The target is the minor tail protein from Cyanophyceae.

Target sequence: MAIFEWIFLTGFGVLAGVSLTNIIQSRQQQSRLEQAFYQLLEVENGNVSLIQLAAAARVNAELAKSYLDTQVKFFGAVPEVDDDGDEFYRFPKLRRWSEPEEWQ

Starting minibinder: SPEAEKALRKAFMLAVIAGFIDLYKYFHNEQPDPLVDELLSMAQDAYSRLYNLDDEDAAYAFFAKILEILANA

Structure prediction before any mutation:
């Protein structure tokens, strides 16, 4: 058995494993961001806090901000800062009526 | 000997595929992901074909899929 063959196979295995882990993690982070974003839009009537998004999606604030900046381009939003200095985004075209479902 | 080299190659490929199965099971348990579901199914099928049928082409096809994903990363 050629030693160089085993070196290349081992190297591919490690590199592929690390790279694939990163790809899957990125896909799962994006999915969590999408789920959390639309949940917050519904609950907060079109207002999405950066901190709340990062917490709900279990990602760092930098990734959540990058996601929100992209959503601004698609949906039109006004970035704002609340009285506590926390960033949030108001999406006026994605607002819906926030009346609870009232079943009689 | 050639037979020993074939047996070592089979054992090595099975070990590598088993590692990927464990990785995909971990991600499968974290959240729904159609890519993880597909990769897990393919890895389990490749493992079974190699283990039961000595089907090395099934293992190479699985590795080729992984390389395709990495090339698009």

All structures and binding outcomes here are computer predictions, not measurements.

## Step 1: Q31→G

The edit Q31→G, in the loop after the binder's first helix, left the modelled interface essentially unchanged. The starting design had no reliable placement on the target, and neither did the variant. Glycine removes an amide side chain and loosens the backbone, but there were no trustworthy contacts against which to judge either effect. The starting design remained the template.

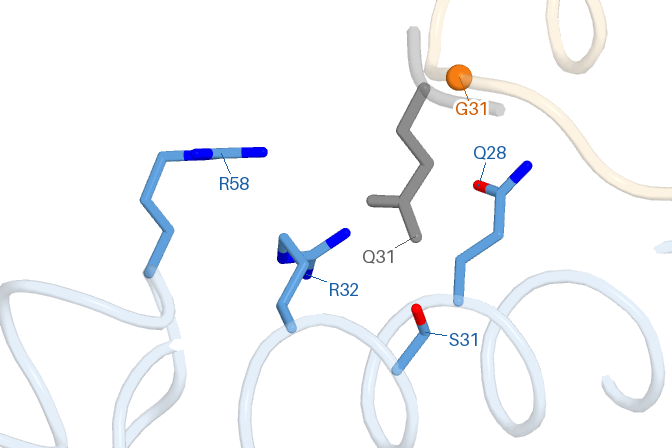
Binder edit Q31→G, with the old side chain in gray, the new residue in orange, and target Q28, S31, R32 and R58 in blue. Throughout, dashed lines are the polar contacts of just the one model drawn; a bond that most other predictions lack is treated as absent in the text.

## Step 2: F20→T

With F20→T in the binder's first helix, the modelled interface held about level. The phenylalanine's partners could not be assigned in the template, and the smaller, more polar threonine made no consistent contact with the target. F20 was kept.

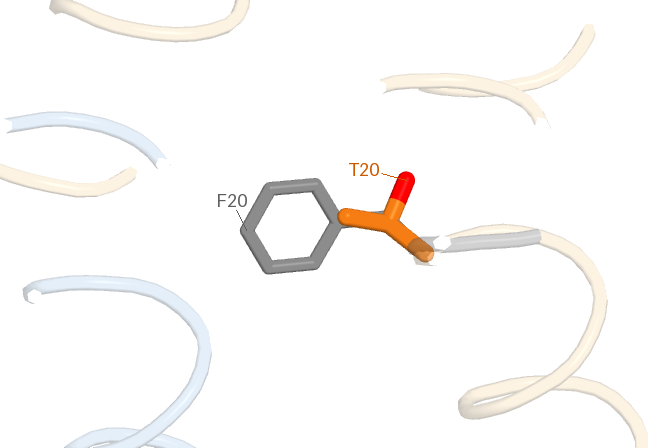
Binder edit F20→T, with the old binder superimposed on the new pose and no target residue near enough to draw.

## Step 3: D33→T

The modelled interface deteriorated with D33→T, in the binder loop leading into helix 2. The edit exchanged a negative charge for a neutral, β-branched side chain. Neither version docked convincingly, so contacts could not explain the decline, and the template stood.

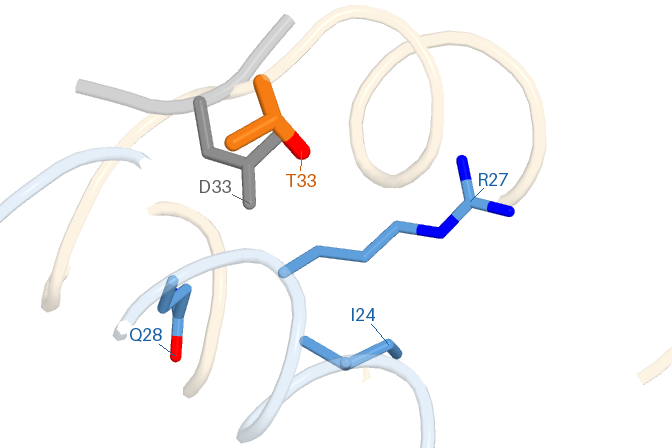
Binder edit D33→T beside target I24, R27 and Q28.

## Step 4: E5→F/F27→D/I69→V

Under E5→F/F27→D/I69→V, the modelled interface worsened. The binder's first helix traded an acid for an aromatic ring near its start and made the opposite trade near its end, while position 69 in helix 3 lost a methyl group. With the placement uncertain before and after, no single edit could be blamed. All three were dropped.

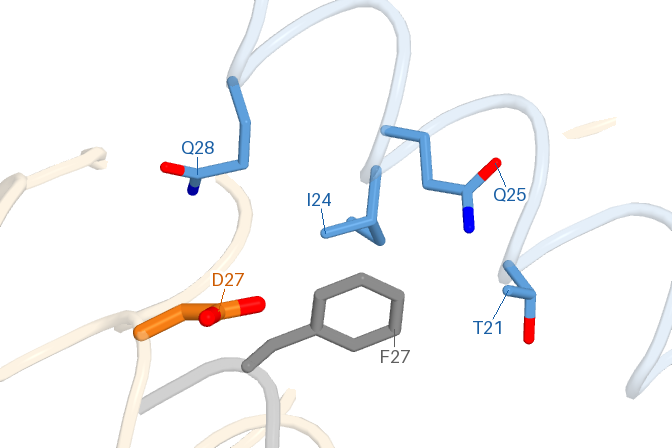
Binder edit F27→D with target T21, I24, Q25 and Q28.

## Step 5: D33→Y

D33→Y put a tyrosine in the binder loop, and the modelled interface deteriorated. The ring offered far more surface for packing than aspartate, yet the binder still found no dependable position on the target. The edit was discarded.

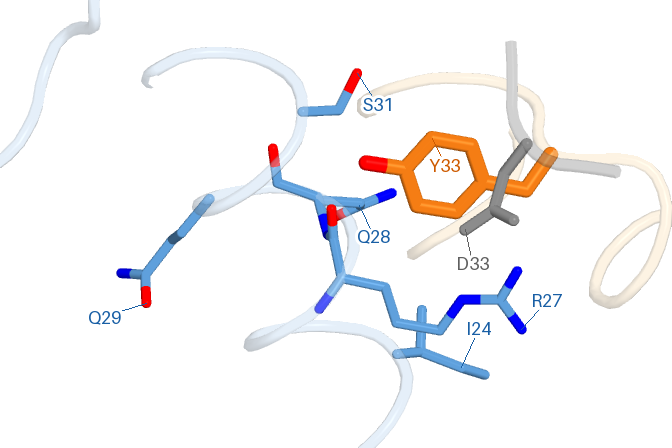
Binder edit D33→Y among target I24, R27, Q28, Q29 and S31.

## Step 6: D33→K

Reversing the charge with D33→K also made the modelled interface worse, again without a pose reliable enough to interpret. A small polar residue, an aromatic one and a basic one had now each fared worse than aspartate at this loop position. That suggested the short, acidic side chain itself mattered, and the template kept it.

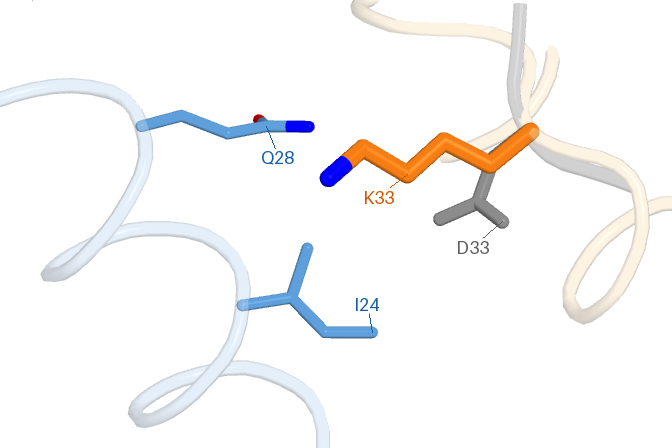
Binder edit D33→K near target I24 and Q28, with the old binder superimposed on the new pose.

## Step 7: L70→P

L70→P, near the end of the binder's third helix, made no appreciable difference to the quality of the modelled interface. Unlike the template, the variant did take up a defined position, with the proline against target A16, S19 and L20. Proline cannot donate a backbone hydrogen bond, so a cost to the helix may have offset that packing. It was not carried forward.

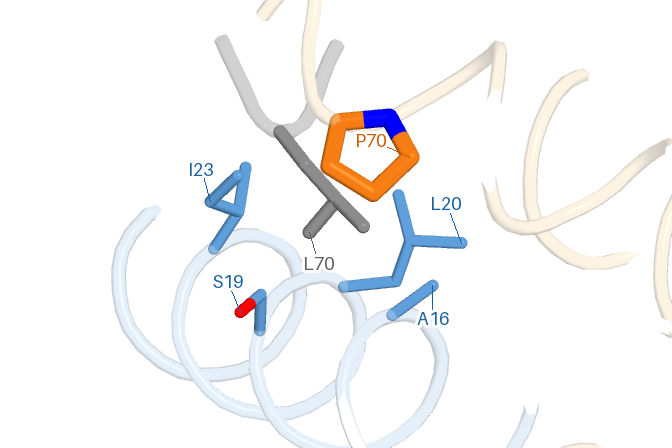
Binder edit L70→P with target A16, S19, L20 and I23.

## Step 8: L70→I

The modelled interface improved with L70→I. Where the leucine design had been poorly located, this one settled with I70 against A16 and S19 on the target helix. Those small residues leave room for a nonpolar side chain to approach closely.

Isoleucine is the same size as leucine but branches nearer the backbone. Proline also carries its bulk there and also gave a defined pose, so that shape may have suited the patch, with isoleucine supplying it at less cost to the helix. This variant became the template.

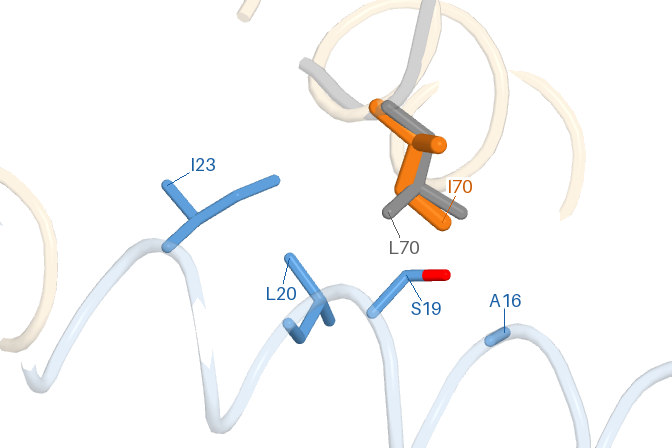
Binder edit L70→I with target A16, S19, L20 and I23.

## Step 9: L23→Q/D33→Q/L35→Q

Introducing three glutamines, L23→Q/D33→Q/L35→Q, caused the modelled interface to deteriorate sharply. In the template, binder L23 in helix 1 only grazed target G17 and T21. Binder D33 formed a salt bridge with target R27 and a hydrogen bond with target Q28, while binder L35 in helix 2 lay against the same arginine. The variant could no longer be placed with confidence.

Removing both the charge partner and a packing partner of target R27 was a plausible cause, although the three edits could not be separated. The salt bridge also offered a likely reason for the earlier preference for aspartate. The template was retained.

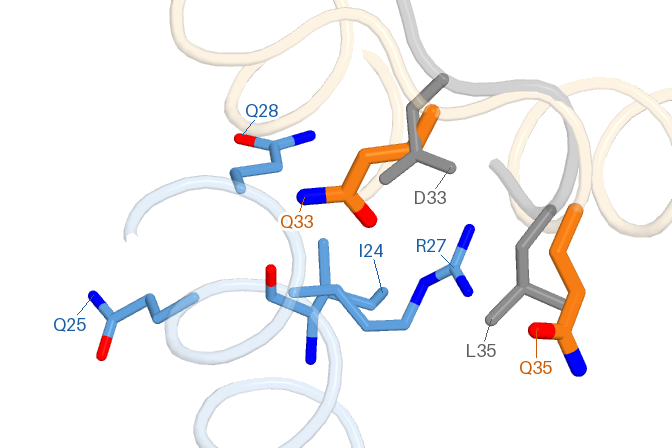
Binder edits D33→Q/L35→Q, overlaid on the template's pose, with target I24, Q25, R27 and Q28.

## Step 10: F12→G

Removing a side chain from the binder's first helix with F12→G improved the modelled interface. The phenylalanine had rested on target W6 and L9, which the glycine scarcely reached. Its neighbours, however, gained contacts: the backbone of binder L8 hydrogen-bonded to target W6, and binder M13 and V16 both packed against target L9.

Glycine usually destabilizes a helix, but here the ring had probably acted as a spacer, holding the binder away from two bulky target residues. The edit joined I70 in the template.

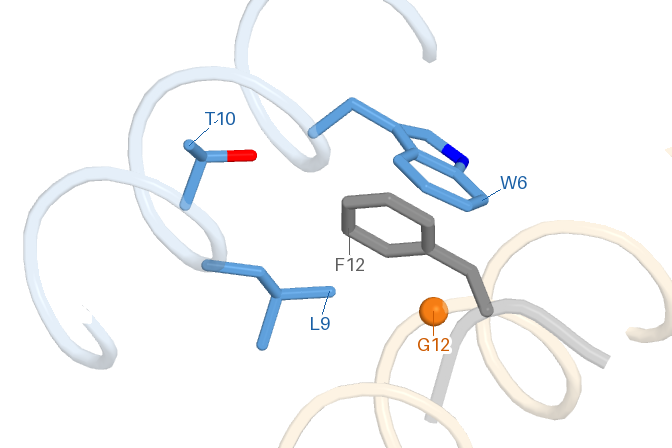
Binder edit F12→G opposite target W6, L9 and T10.

## Step 11: D33→N

D33→N led to a poorer modelled interface. The binder loop lost its salt bridge to target R27 and its hydrogen bond to Q28 at this position, and the asparagine merely brushed those residues and target I24. Because asparagine nearly matches aspartate in size and shape, this was the clearest indication that the negative charge mattered. D33 stayed.

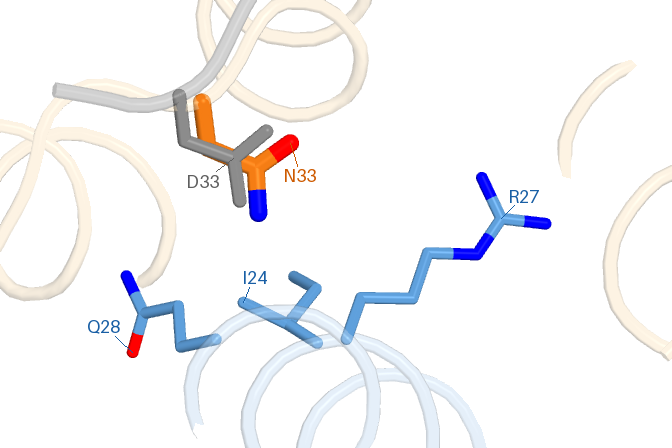
Binder edit D33→N beside target I24, R27 and Q28.

## Step 12: L8→M

The modelled interface was much the same after L8→M in the binder's first helix. Methionine packed against target A2 as leucine had, and the backbone hydrogen bond to target W6 persisted. A bond made through the main chain need not depend on the side chain, which probably explained the tolerance. The template kept L8.

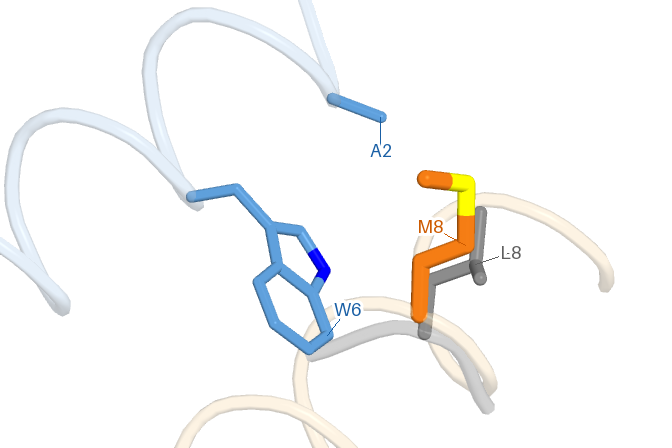
Binder edit L8→M with target A2 and W6.

## Step 13: L8→V

Shortening the same residue with L8→V neither improved nor worsened the modelled interface to any real degree. Valine preserved the hydrogen bond and packed against target W6 as well as A2. Farther along, target L20 gained a contact with binder L39 and lost one with binder I70. The packing seemed to have shifted without net benefit, and the edit was not adopted.

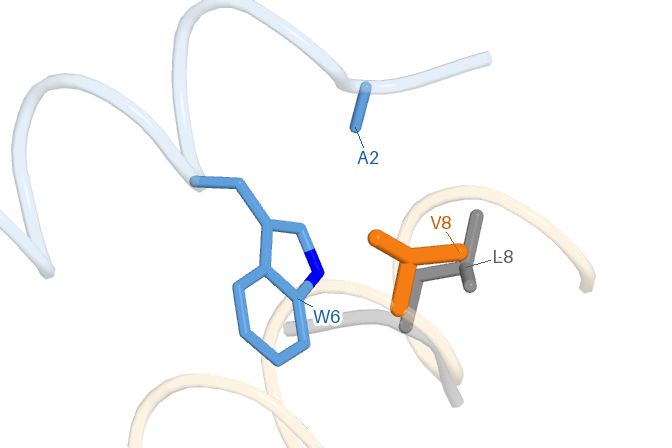
Binder edit L8→V with target A2 and W6.

## Step 14: L35→K

A large deterioration in the modelled interface followed L35→K in the binder's second helix. Leucine had packed against target R27, whereas the lysine variant had no reliable pose at all. Arginine has a nonpolar stem that a leucine can cover and a positive tip that would repel a lysine. Lost packing, repulsion or both could have been responsible, and the first would also fit the earlier variant containing a neutral glutamine here. L35 was retained.

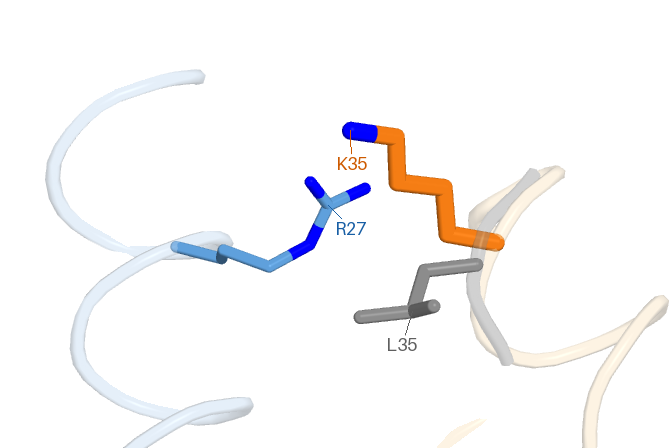
Binder edit L35→K, overlaid on the template's pose, next to target R27.

## Step 15: L23→I/F63→Y/I69→V

Together, L23→I/F63→Y/I69→V left the modelled interface about as good as before. In helix 1, binder I23 packed against target G17, where leucine had only skimmed G17, L20 and T21. In helix 3, Y63 kept the phenylalanine's contact with target F12 but lost that with L9. Binder V69 rested on target L20, whereas isoleucine had lightly touched target L20 and I23.

Elsewhere, binder F27 picked up target Q28, binder L39 picked up target L20, and binder I70 exchanged target L20 for I23. These gains and losses may have cancelled, and the template did not change.

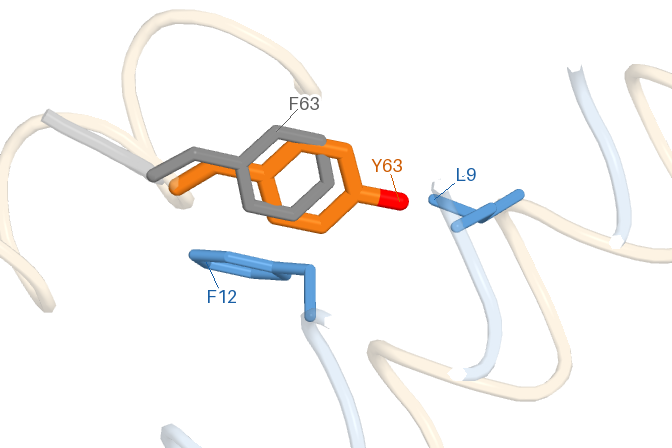
Binder edit F63→Y with target L9 and F12.

## Step 16: Y24→F/E30→Q/I69→T

With Y24→F/E30→Q/I69→T, the modelled interface improved greatly. In binder helix 1, F24 packed against target L20 and I24 just as tyrosine had, and Q30, like the glutamate before it, only grazed target Q28. In helix 3, T69 packed against target L20, replacing the isoleucine's glancing contacts with target L20 and I23.

Such modest contact changes did not explain the size of the gain. Losing the tyrosine hydroxyl may have suited a nonpolar patch, and the altered charge at position 30 or the smaller residue at 69 may have helped, but none was tested alone. All three were carried forward.

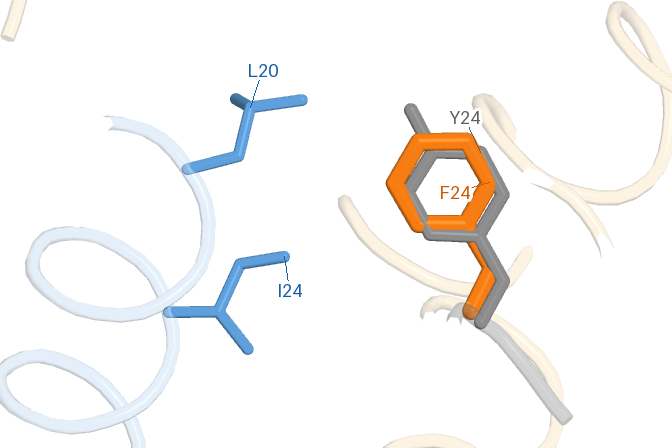
Binder edit Y24→F against target L20 and I24.

## The resulting design

The best design overall came from step 16 and carried F12→G/Y24→F/E30→Q/I69→T/L70→I. Its modelled interface was confidently placed and far better than that of the start.

Final sequence: SPEAEKALRKAGMLAVIAGFIDLFKYFHNQQPDPLVDELLSMAQDAYSRLYNLDDEDAAYAFFAKILETIANA

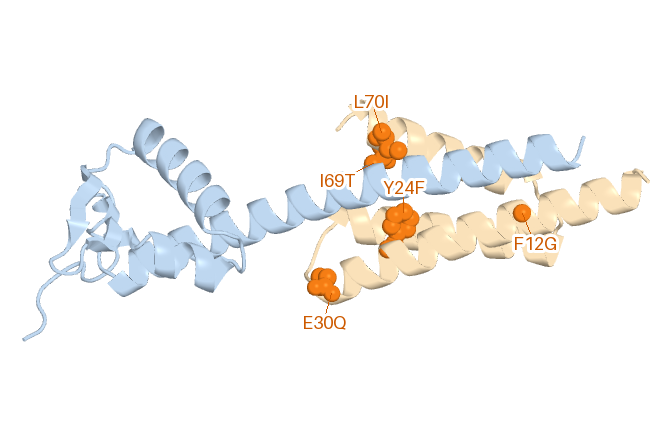
The whole final complex, with the target in pale blue, the binder in pale orange and the side chains that differ from the start as orange spheres.

## What this target wants from a binder

The predictions favored a mostly nonpolar surface running along the target helix. Binder M13 and V16 covered target L9, while binder F20, F63, I66 and L67 gathered around target F12. Target L20 was met by binder F20, F24, I66, T69 and I70, and target I24 by binder F24, F27 and V36. Most of these roles rested on the final model and were not isolated by single edits. Position 70 was tested directly, and there isoleucine was preferred to leucine or proline.

Near the target's N-terminus, the predictions favored leaving room for W6 and L9, with glycine doing better than phenylalanine at binder position 12. Position 8 hydrogen-bonded through its backbone and accepted leucine, methionine or valine about equally. Beside it, binder R9 formed a salt bridge with target E5.

At the other end of the site, the clearest predicted preference was for aspartate at binder position 33 and leucine at 35, giving target R27 both an opposite charge and a nonpolar surface. Binder Q31 added hydrogen bonds to target Q28 and R32, although its importance remained uncertain because it was edited only before the binder had a defined pose. The changes to avoid, by these predictions, were removing the negative charge at 33, putting lysine or probably another polar residue at 35, and crowding position 12 with a bulky ring.